# Reading the interface of a minibinder against a YgjP-like protein

The target is a YgjP-like metallopeptidase domain-containing protein from the Wolbachia endosymbiont of Folsomia candida.

Target sequence, possibly one domain of the protein: MNNKKKANLILRKRKYFLHLLNSAVDSKCIYLGREFKLCVIKSDSDYVKLYHGVVHIHSRFALSNTRINSIISAWYKKCARIKFNERLSECLFYLTAIKKMIIPHLTMKLCYLKSKIFRYEEMSYVLLLNVSLIKTPISFIDYVIYYLIFHFVLKDKQSSFSFIDILPNDIKKKVLIF

Starting minibinder, 76 residues: SDADAARKQALIVRLAKLSTRLEKLLKKQKKKGSKKTQRKIKKTLKKIRAVYAAYIALSEKDDGGGDSDEKIDEDN

Modelled complex:
Amino acid sequence: MNNKKKANLILRKRKYFLHLLNSAVDSKCIYLGREFKLCVIKSDSDYVKLYHGVVHIHSRFALSNTRINSIISAWYKKCARIKFNERLSECLFYLTAIKKMIIPHLTMKLCYLKSKIFRYEEMSYVLLLNVSLIKTPISFIDYVIYYLIFHFVLKDKQSSFSFIDILPNDIKKKVLIF
Amino acid sequence: SDADAARKQALIVRLAKLSTRLEKLLKKQKKKGSKKTQRKIKKTLKKIRAVYAAYIALSEKDDGGGDSDEKIDEDN
């Protein structure tokens, strides 16, 4: 009895889980330039996980669309904080160690701007990056960081370079027309 | 403005679609290169460049700080 009944229980749990995964696929989010389906999974704790190309929203409770949007917004902020700091560090390393440019110390803060994607606070050397930028590909995030540094941080102080010249090759391919 | 916010969202969606298309075309060109595929890659890159320029232009508009929902995250 036990092995056959246990196997049937496992199969029903897998079918139920697959049904929950499919039934929550009626909305999508964009992350790092890719569309992802959403699913809500009843769980013992509340968290968001990207798994096999689907954004899994684990919740102890049933969620309204308003609550789902709020959870995704918080997840975007968390992801943006990590990713933008990572990309700023990588871009600064490239510009200073590879391109041998002198760049003042910069910090990054997240912001929420209705229409704009960035601002620069010149007095404090702060790059303000809109959280919505997390929806764009990493190559565009890097492009924005290079754009800010070249046109707003450095401005006239680097007349020996053009903006195109400072860009890594993979980004140059996206901004050049032949 | 609300029109600019809607345009930003549209540019995000378009960039995601173009990036996916470019990735597929680059894989196809690597497996079996052709002039037709290379032409499609160039056309897609031209569209991506236009999106880059349009998106940056939204951040360069001087509207006197009229972005009414501005919030700076002090925890960062």

The site combines a largely hydrophobic surface around target F140, Y143 and Y147 with a loop running from target L113 to I117. The binder covers it with two helices, and its acidic tail reaches along the neighbouring strands. All structures and binding outcomes here are computational estimates, and none has been measured.

Substitutions always refer to the binder. Each variant is built on, and compared with, the parent sequence, meaning the best design so far.

## 1. L45K+D67N

L45, in binder helix 2, rests against target K174. Tail residue D67 touches target L113 and K114 and hydrogen-bonds to the backbone of K114 and S115. The variant is expected to be a much weaker binder and is dropped. It cannot be placed reliably on the target, so no contacts explain the result. Repulsion between the new lysine and target K174 is one possibility.

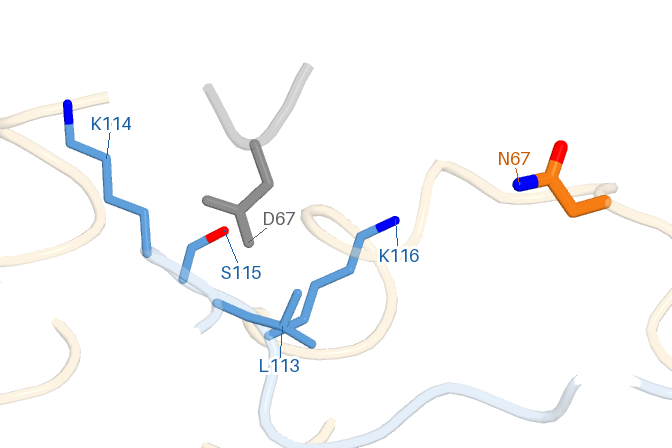
D67N near target L113 to K116, with the variant laid onto the parent's pose (old side chain gray, new orange, target residues blue). These views use one predicted model apiece and draw its polar contacts as dashes; some don't hold up in repeat predictions, and the text doesn't count them.

## 2. K8N+D75I

In helix 1, K8 lies against target S115 and hydrogen-bonds to the backbone of target L113 and K114. Tail residue D75 only grazes target R81. The predicted effect is positive, and both substitutions enter the parent sequence. N8 hydrogen-bonds to the target S115 backbone, while I75 finds no lasting partner. Removing a positive charge beside target K114 and K116 may help, though neither substitution can be credited alone.

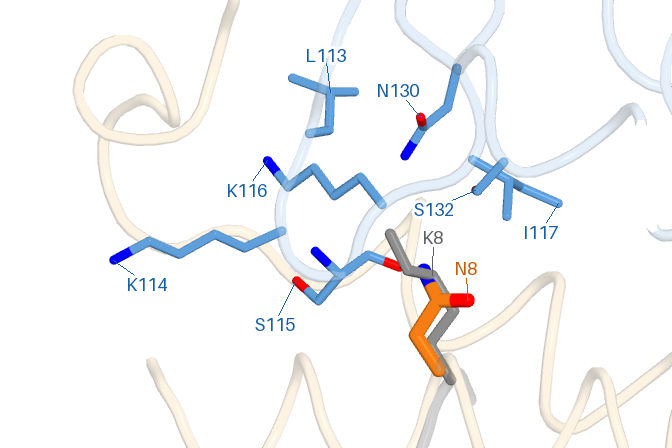
K8N beside target L113, K114, S115 and K116.

## 3. N8L

Binder N8 touches target S115 and hydrogen-bonds to its backbone. Leucine is superior by the score and is carried forward. L8 keeps the contact without the hydrogen bond, while binder I56 gains target F118 and binder L58 gains target S115 and K116. Nonpolar packing at position 8 therefore seems more useful than that hydrogen bond, perhaps because covering leucine costs less than stripping water from an amide.

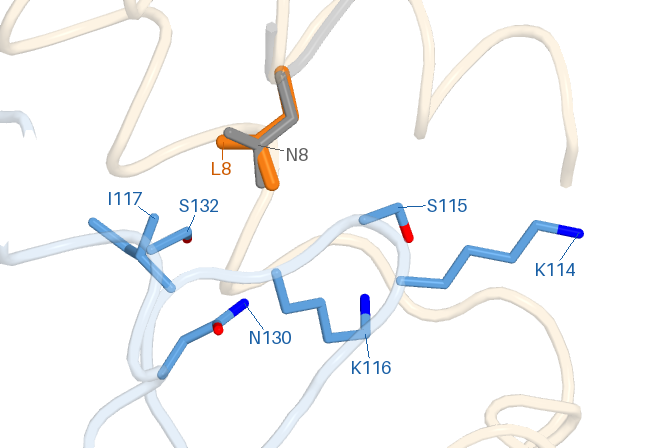
N8L among target S115, K116, I117 and S132.

## 4. E60Y+E70V

E60, at the end of helix 2, hydrogen-bonds to target Y147 and also touches target F152. Tail residue E70 contacts target L113 and forms a salt bridge with target R119. The predicted effect is strongly negative, so the parent sequence stands. Y60 keeps the same partners, V70 keeps only L113, and binder L58 leaves target S115. Extra bulk at position 60, or losing two negative charges near basic target residues, could be responsible.

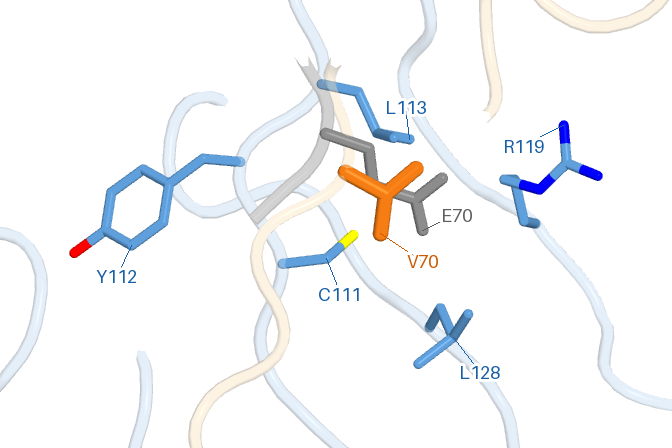
E70V near target Y112, L113 and R119.

## 5. I56L+D73N

I56, in helix 2, sits against target F118, Y143 and Y147. Tail residue D73 pairs with target K77 and shares a backbone hydrogen bond with target L110. This variant is far inferior by the score and is discarded. L56 no longer reaches F118, N73 has no stable contact, and binder E74 loses its salt bridge to target K109. Isoleucine's branching may fit the aromatic cluster better, but the loosened tail is another candidate.

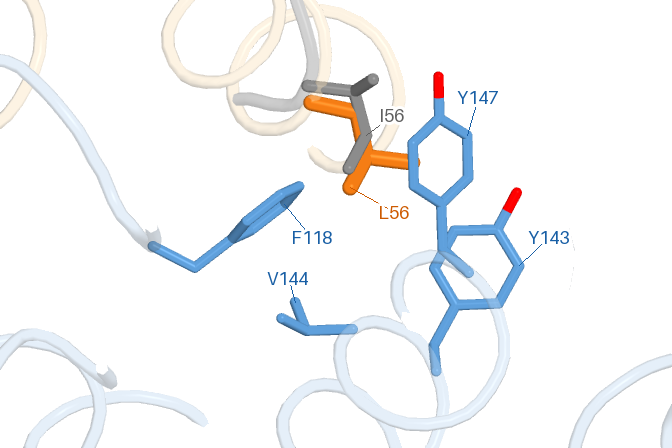
I56L with target F118, Y143, V144 and Y147.

## 6. Y55L+S68D

Y55, in helix 2, lies on target I117 and F140, whereas tail residue S68 has no consistent partner. The variant is expected to be a stronger binder and becomes the parent sequence. L55 keeps both contacts, and D68 remains free. Binder L8 gains target K116, and binder I12 trades target I30 for S132 and T136. A smaller residue at 55 may let helix 1 settle differently, or the added charge may suit the target's basic loop.

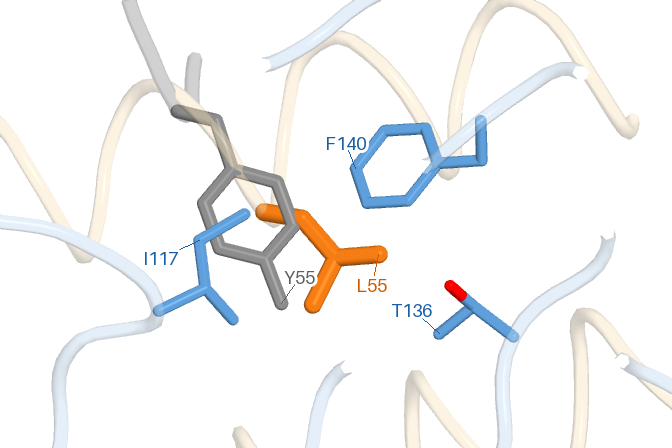
Y55L against target I117, T136 and F140.

## 7. I72E

Tail residue I72 leans on target Y112. Glutamate leaves the prediction essentially unchanged and is not kept. E72 forms a salt bridge with target K109 but also approaches target E121, so attraction and repulsion may offset each other.

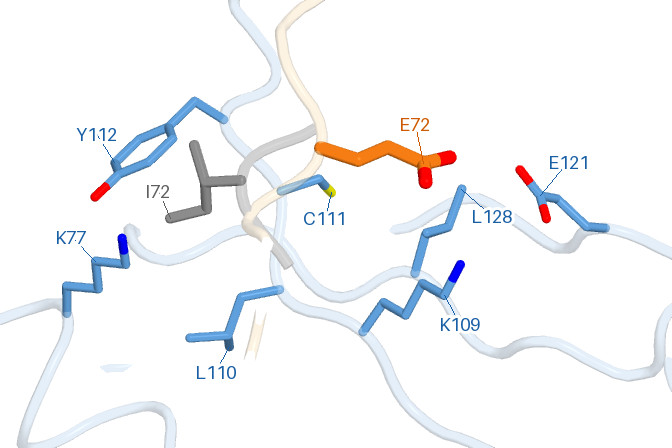
I72E near target K109, Y112 and E121.

## 8. D69E+E70I

In the tail, D69 has no stable contact, and E70 now only brushes target Y112. The variant is comparable by the score, and the parent sequence stays. E69 touches target L113 and pairs with target R119, though close to the negative target E121. I70 meets target K13, R14 and F17 and forms a backbone hydrogen bond with Y112. The cost of ordering a flexible tail may absorb these gains.

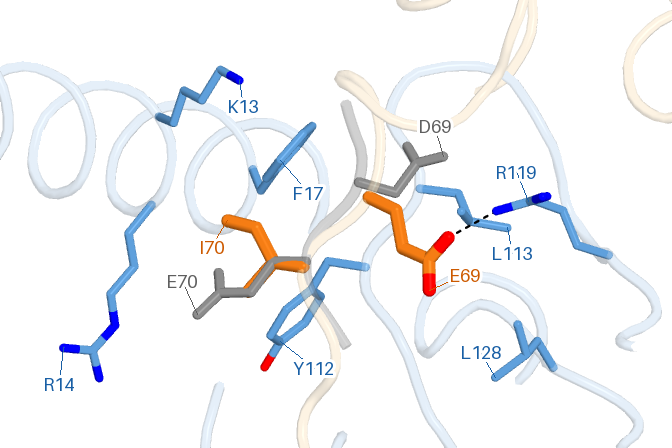
D69E+E70I with target K13, R14, F17, Y112 and R119.

## 9. A5M+L15V

Both positions lie in helix 1, with A5 against target K114 and L15 across target T136, P137 and F140. A weaker binder is expected, and the pair is dropped. M5 still touches K114, but V15 scarcely reaches even P137, and binder Y52 loses target S139 and Y143. Valine may be too short for this patch, although methionine could also contribute.

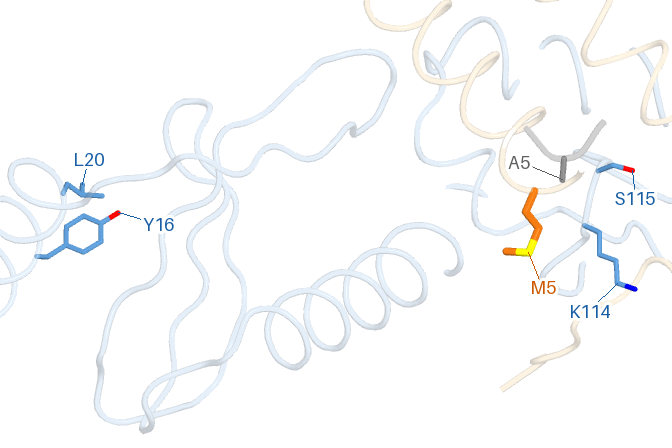
A5M near target Y16, L20, K114 and S115.

## 10. R49K+K71Y

R49, in helix 2, rests on target V175 and I177. Tail residue K71 forms a salt bridge with target E121 and touches target L128. The predicted effect is neutral, and neither substitution is retained. K49 loses I177 but hydrogen-bonds to the V175 backbone, while Y71 keeps only L128. Each replacement seems to preserve enough of the earlier packing.

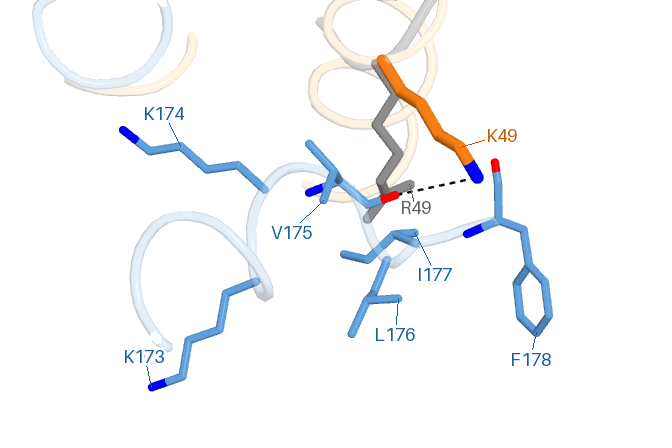
R49K beside target K174, V175 and I177.

## 11. D67S+E70F

Tail residues D67 and E70 make only glancing contact with target K114 and Y112, respectively. By the score this is roughly a tie, leaving the parent sequence in place. S67 has no lasting partner, F70 lies against Y112, and binder D68 forms a salt bridge with K114. That neighbouring aspartate may compensate for the one removed.

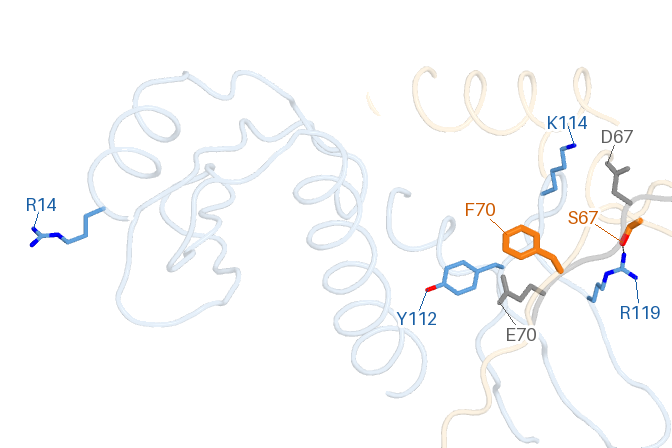
D67S+E70F near target R14, Y112, K114 and R119.

## 12. D73A

Binder D73 now holds the target only through its backbone hydrogen bond with target L110. Alanine is expected to bind about equally well and is not adopted. The bond disappears, and A73 just skims target C111 and Y112, so this attachment appears dispensable. That shifts suspicion in variant 5 toward I56L, although both the parent sequence and the replacement at 73 differ there.

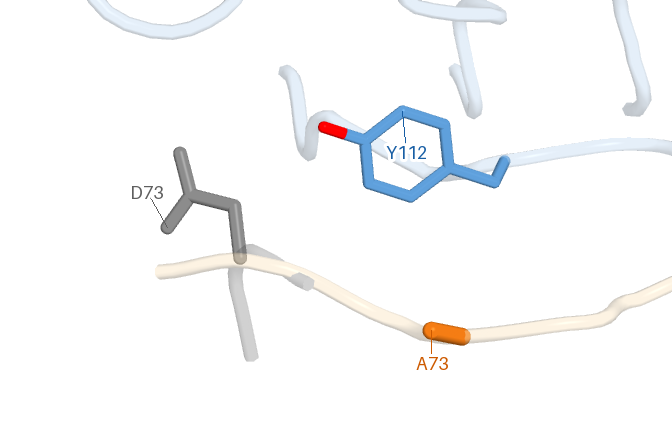
D73A near target Y112, with the old binder laid onto the new pose.

## 13. D69S+I72F

Tail residue D69 lacks a regular partner, while I72 contacts target Y112. The prediction hardly moves, and the parent sequence is retained. S69 grazes target Y112 to K114, and F72 rests on target L128 instead of Y112. One hydrophobic contact may simply replace another.

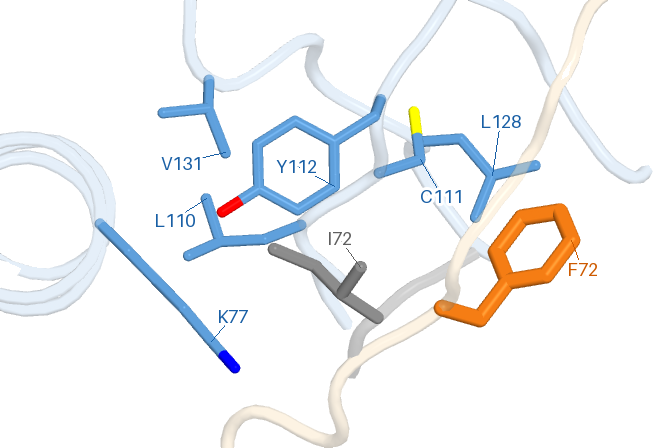
I72F among target L110, Y112 and L128.

## 14. E23F+I72L

E23, in helix 1, is at the edge of contact with target R34, and tail residue I72 lies on target Y112. This variant is level with the parent sequence by the score and is set aside. F23 finds no stable partner, and L72 only brushes target L110 and L128. Both positions are probably peripheral.

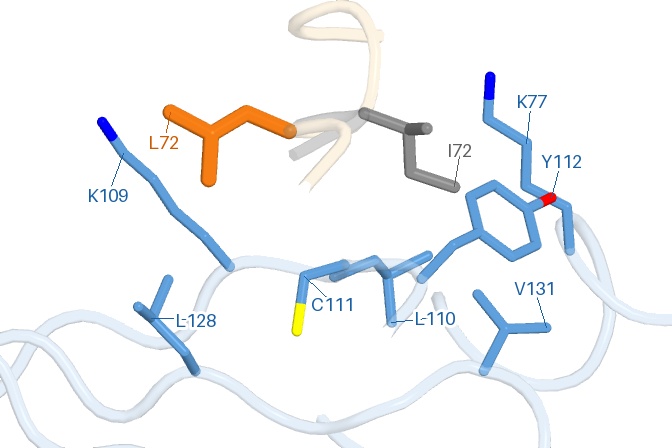
I72L near target L110, Y112 and L128.

## 15. D69E

Tail residue D69, which has no persistent contact, is lengthened by one carbon. No appreciable change in binding is predicted, so aspartate stays. E69 again reaches target L113 and forms a salt bridge with target R119, while binder D67 and D68 engage the target loop. Exposed polar contacts compete with water, which may explain why they add so little.

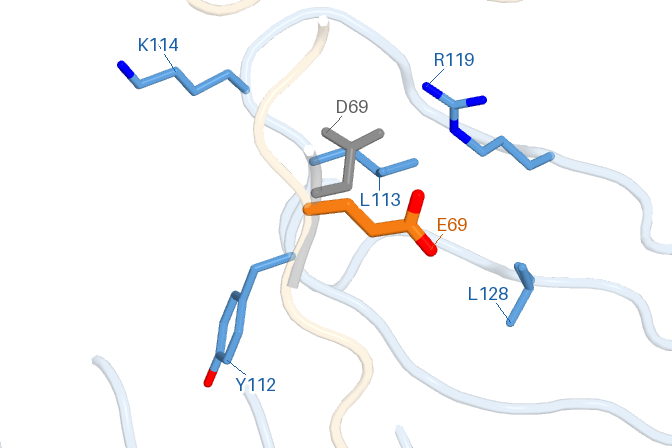
D69E beside target L113, K114 and R119.

## 16. Q9Y

Q9, in helix 1, lightly touches target S132 and K135. The predicted effect is negligible, and the substitution is not kept. Y9 makes no sustained contact, and binder L8 and S59 lose their packing against target K116. The ring apparently finds no surface to cover.

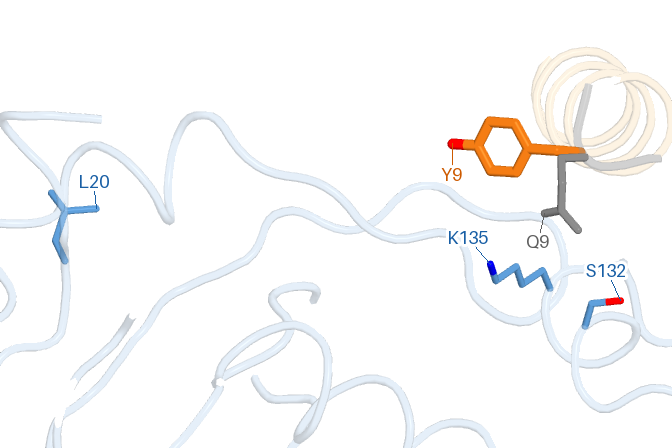
Q9Y near target L20, S132 and K135.

## The resulting design

The best design is variant 6, which carries K8L+Y55L+S68D+D75I relative to the start. It is expected to be a much stronger binder than the starting design, and its interface is predicted with confidence.

Final sequence: SDADAARLQALIVRLAKLSTRLEKLLKKQKKKGSKKTQRKIKKTLKKIRAVYAALIALSEKDDGGGDDDEKIDEIN

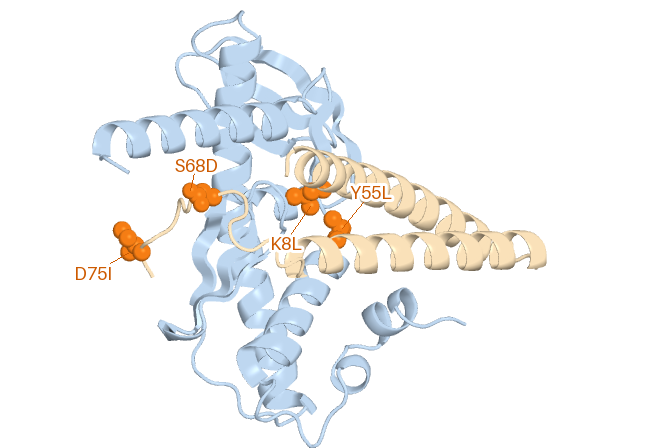
The final complex, with the target pale blue, the binder pale orange and side chains that differ from the start as orange spheres.

## What this target wants from a binder

The predictions favor an interface carried by the two helices. In helix 1, they prefer leucine to asparagine at position 8, beside target S115 and K116, the only gain traced to a single substitution. Binder I12 and L15 supply aliphatic packing around target T136.

In helix 2, the favored design sets aromatic Y52 against target F140 and Y143, with a hydrogen bond to target S139. Binder L55 covers target I117 and F140, I56 fits target F118, Y143 and Y147, and E60 hydrogen-bonds to target Y147.

The predictions argue for caution with lysine at binder position 45, valine at 15, leucine at 56 and tyrosine at 60, although each appears only alongside a second substitution. The final design's tail tolerates varied side chains, but new salt bridges and hydrophobic contacts there bring no clear predicted gain. Avoid trading the close fit of the helices for extra contacts in the tail.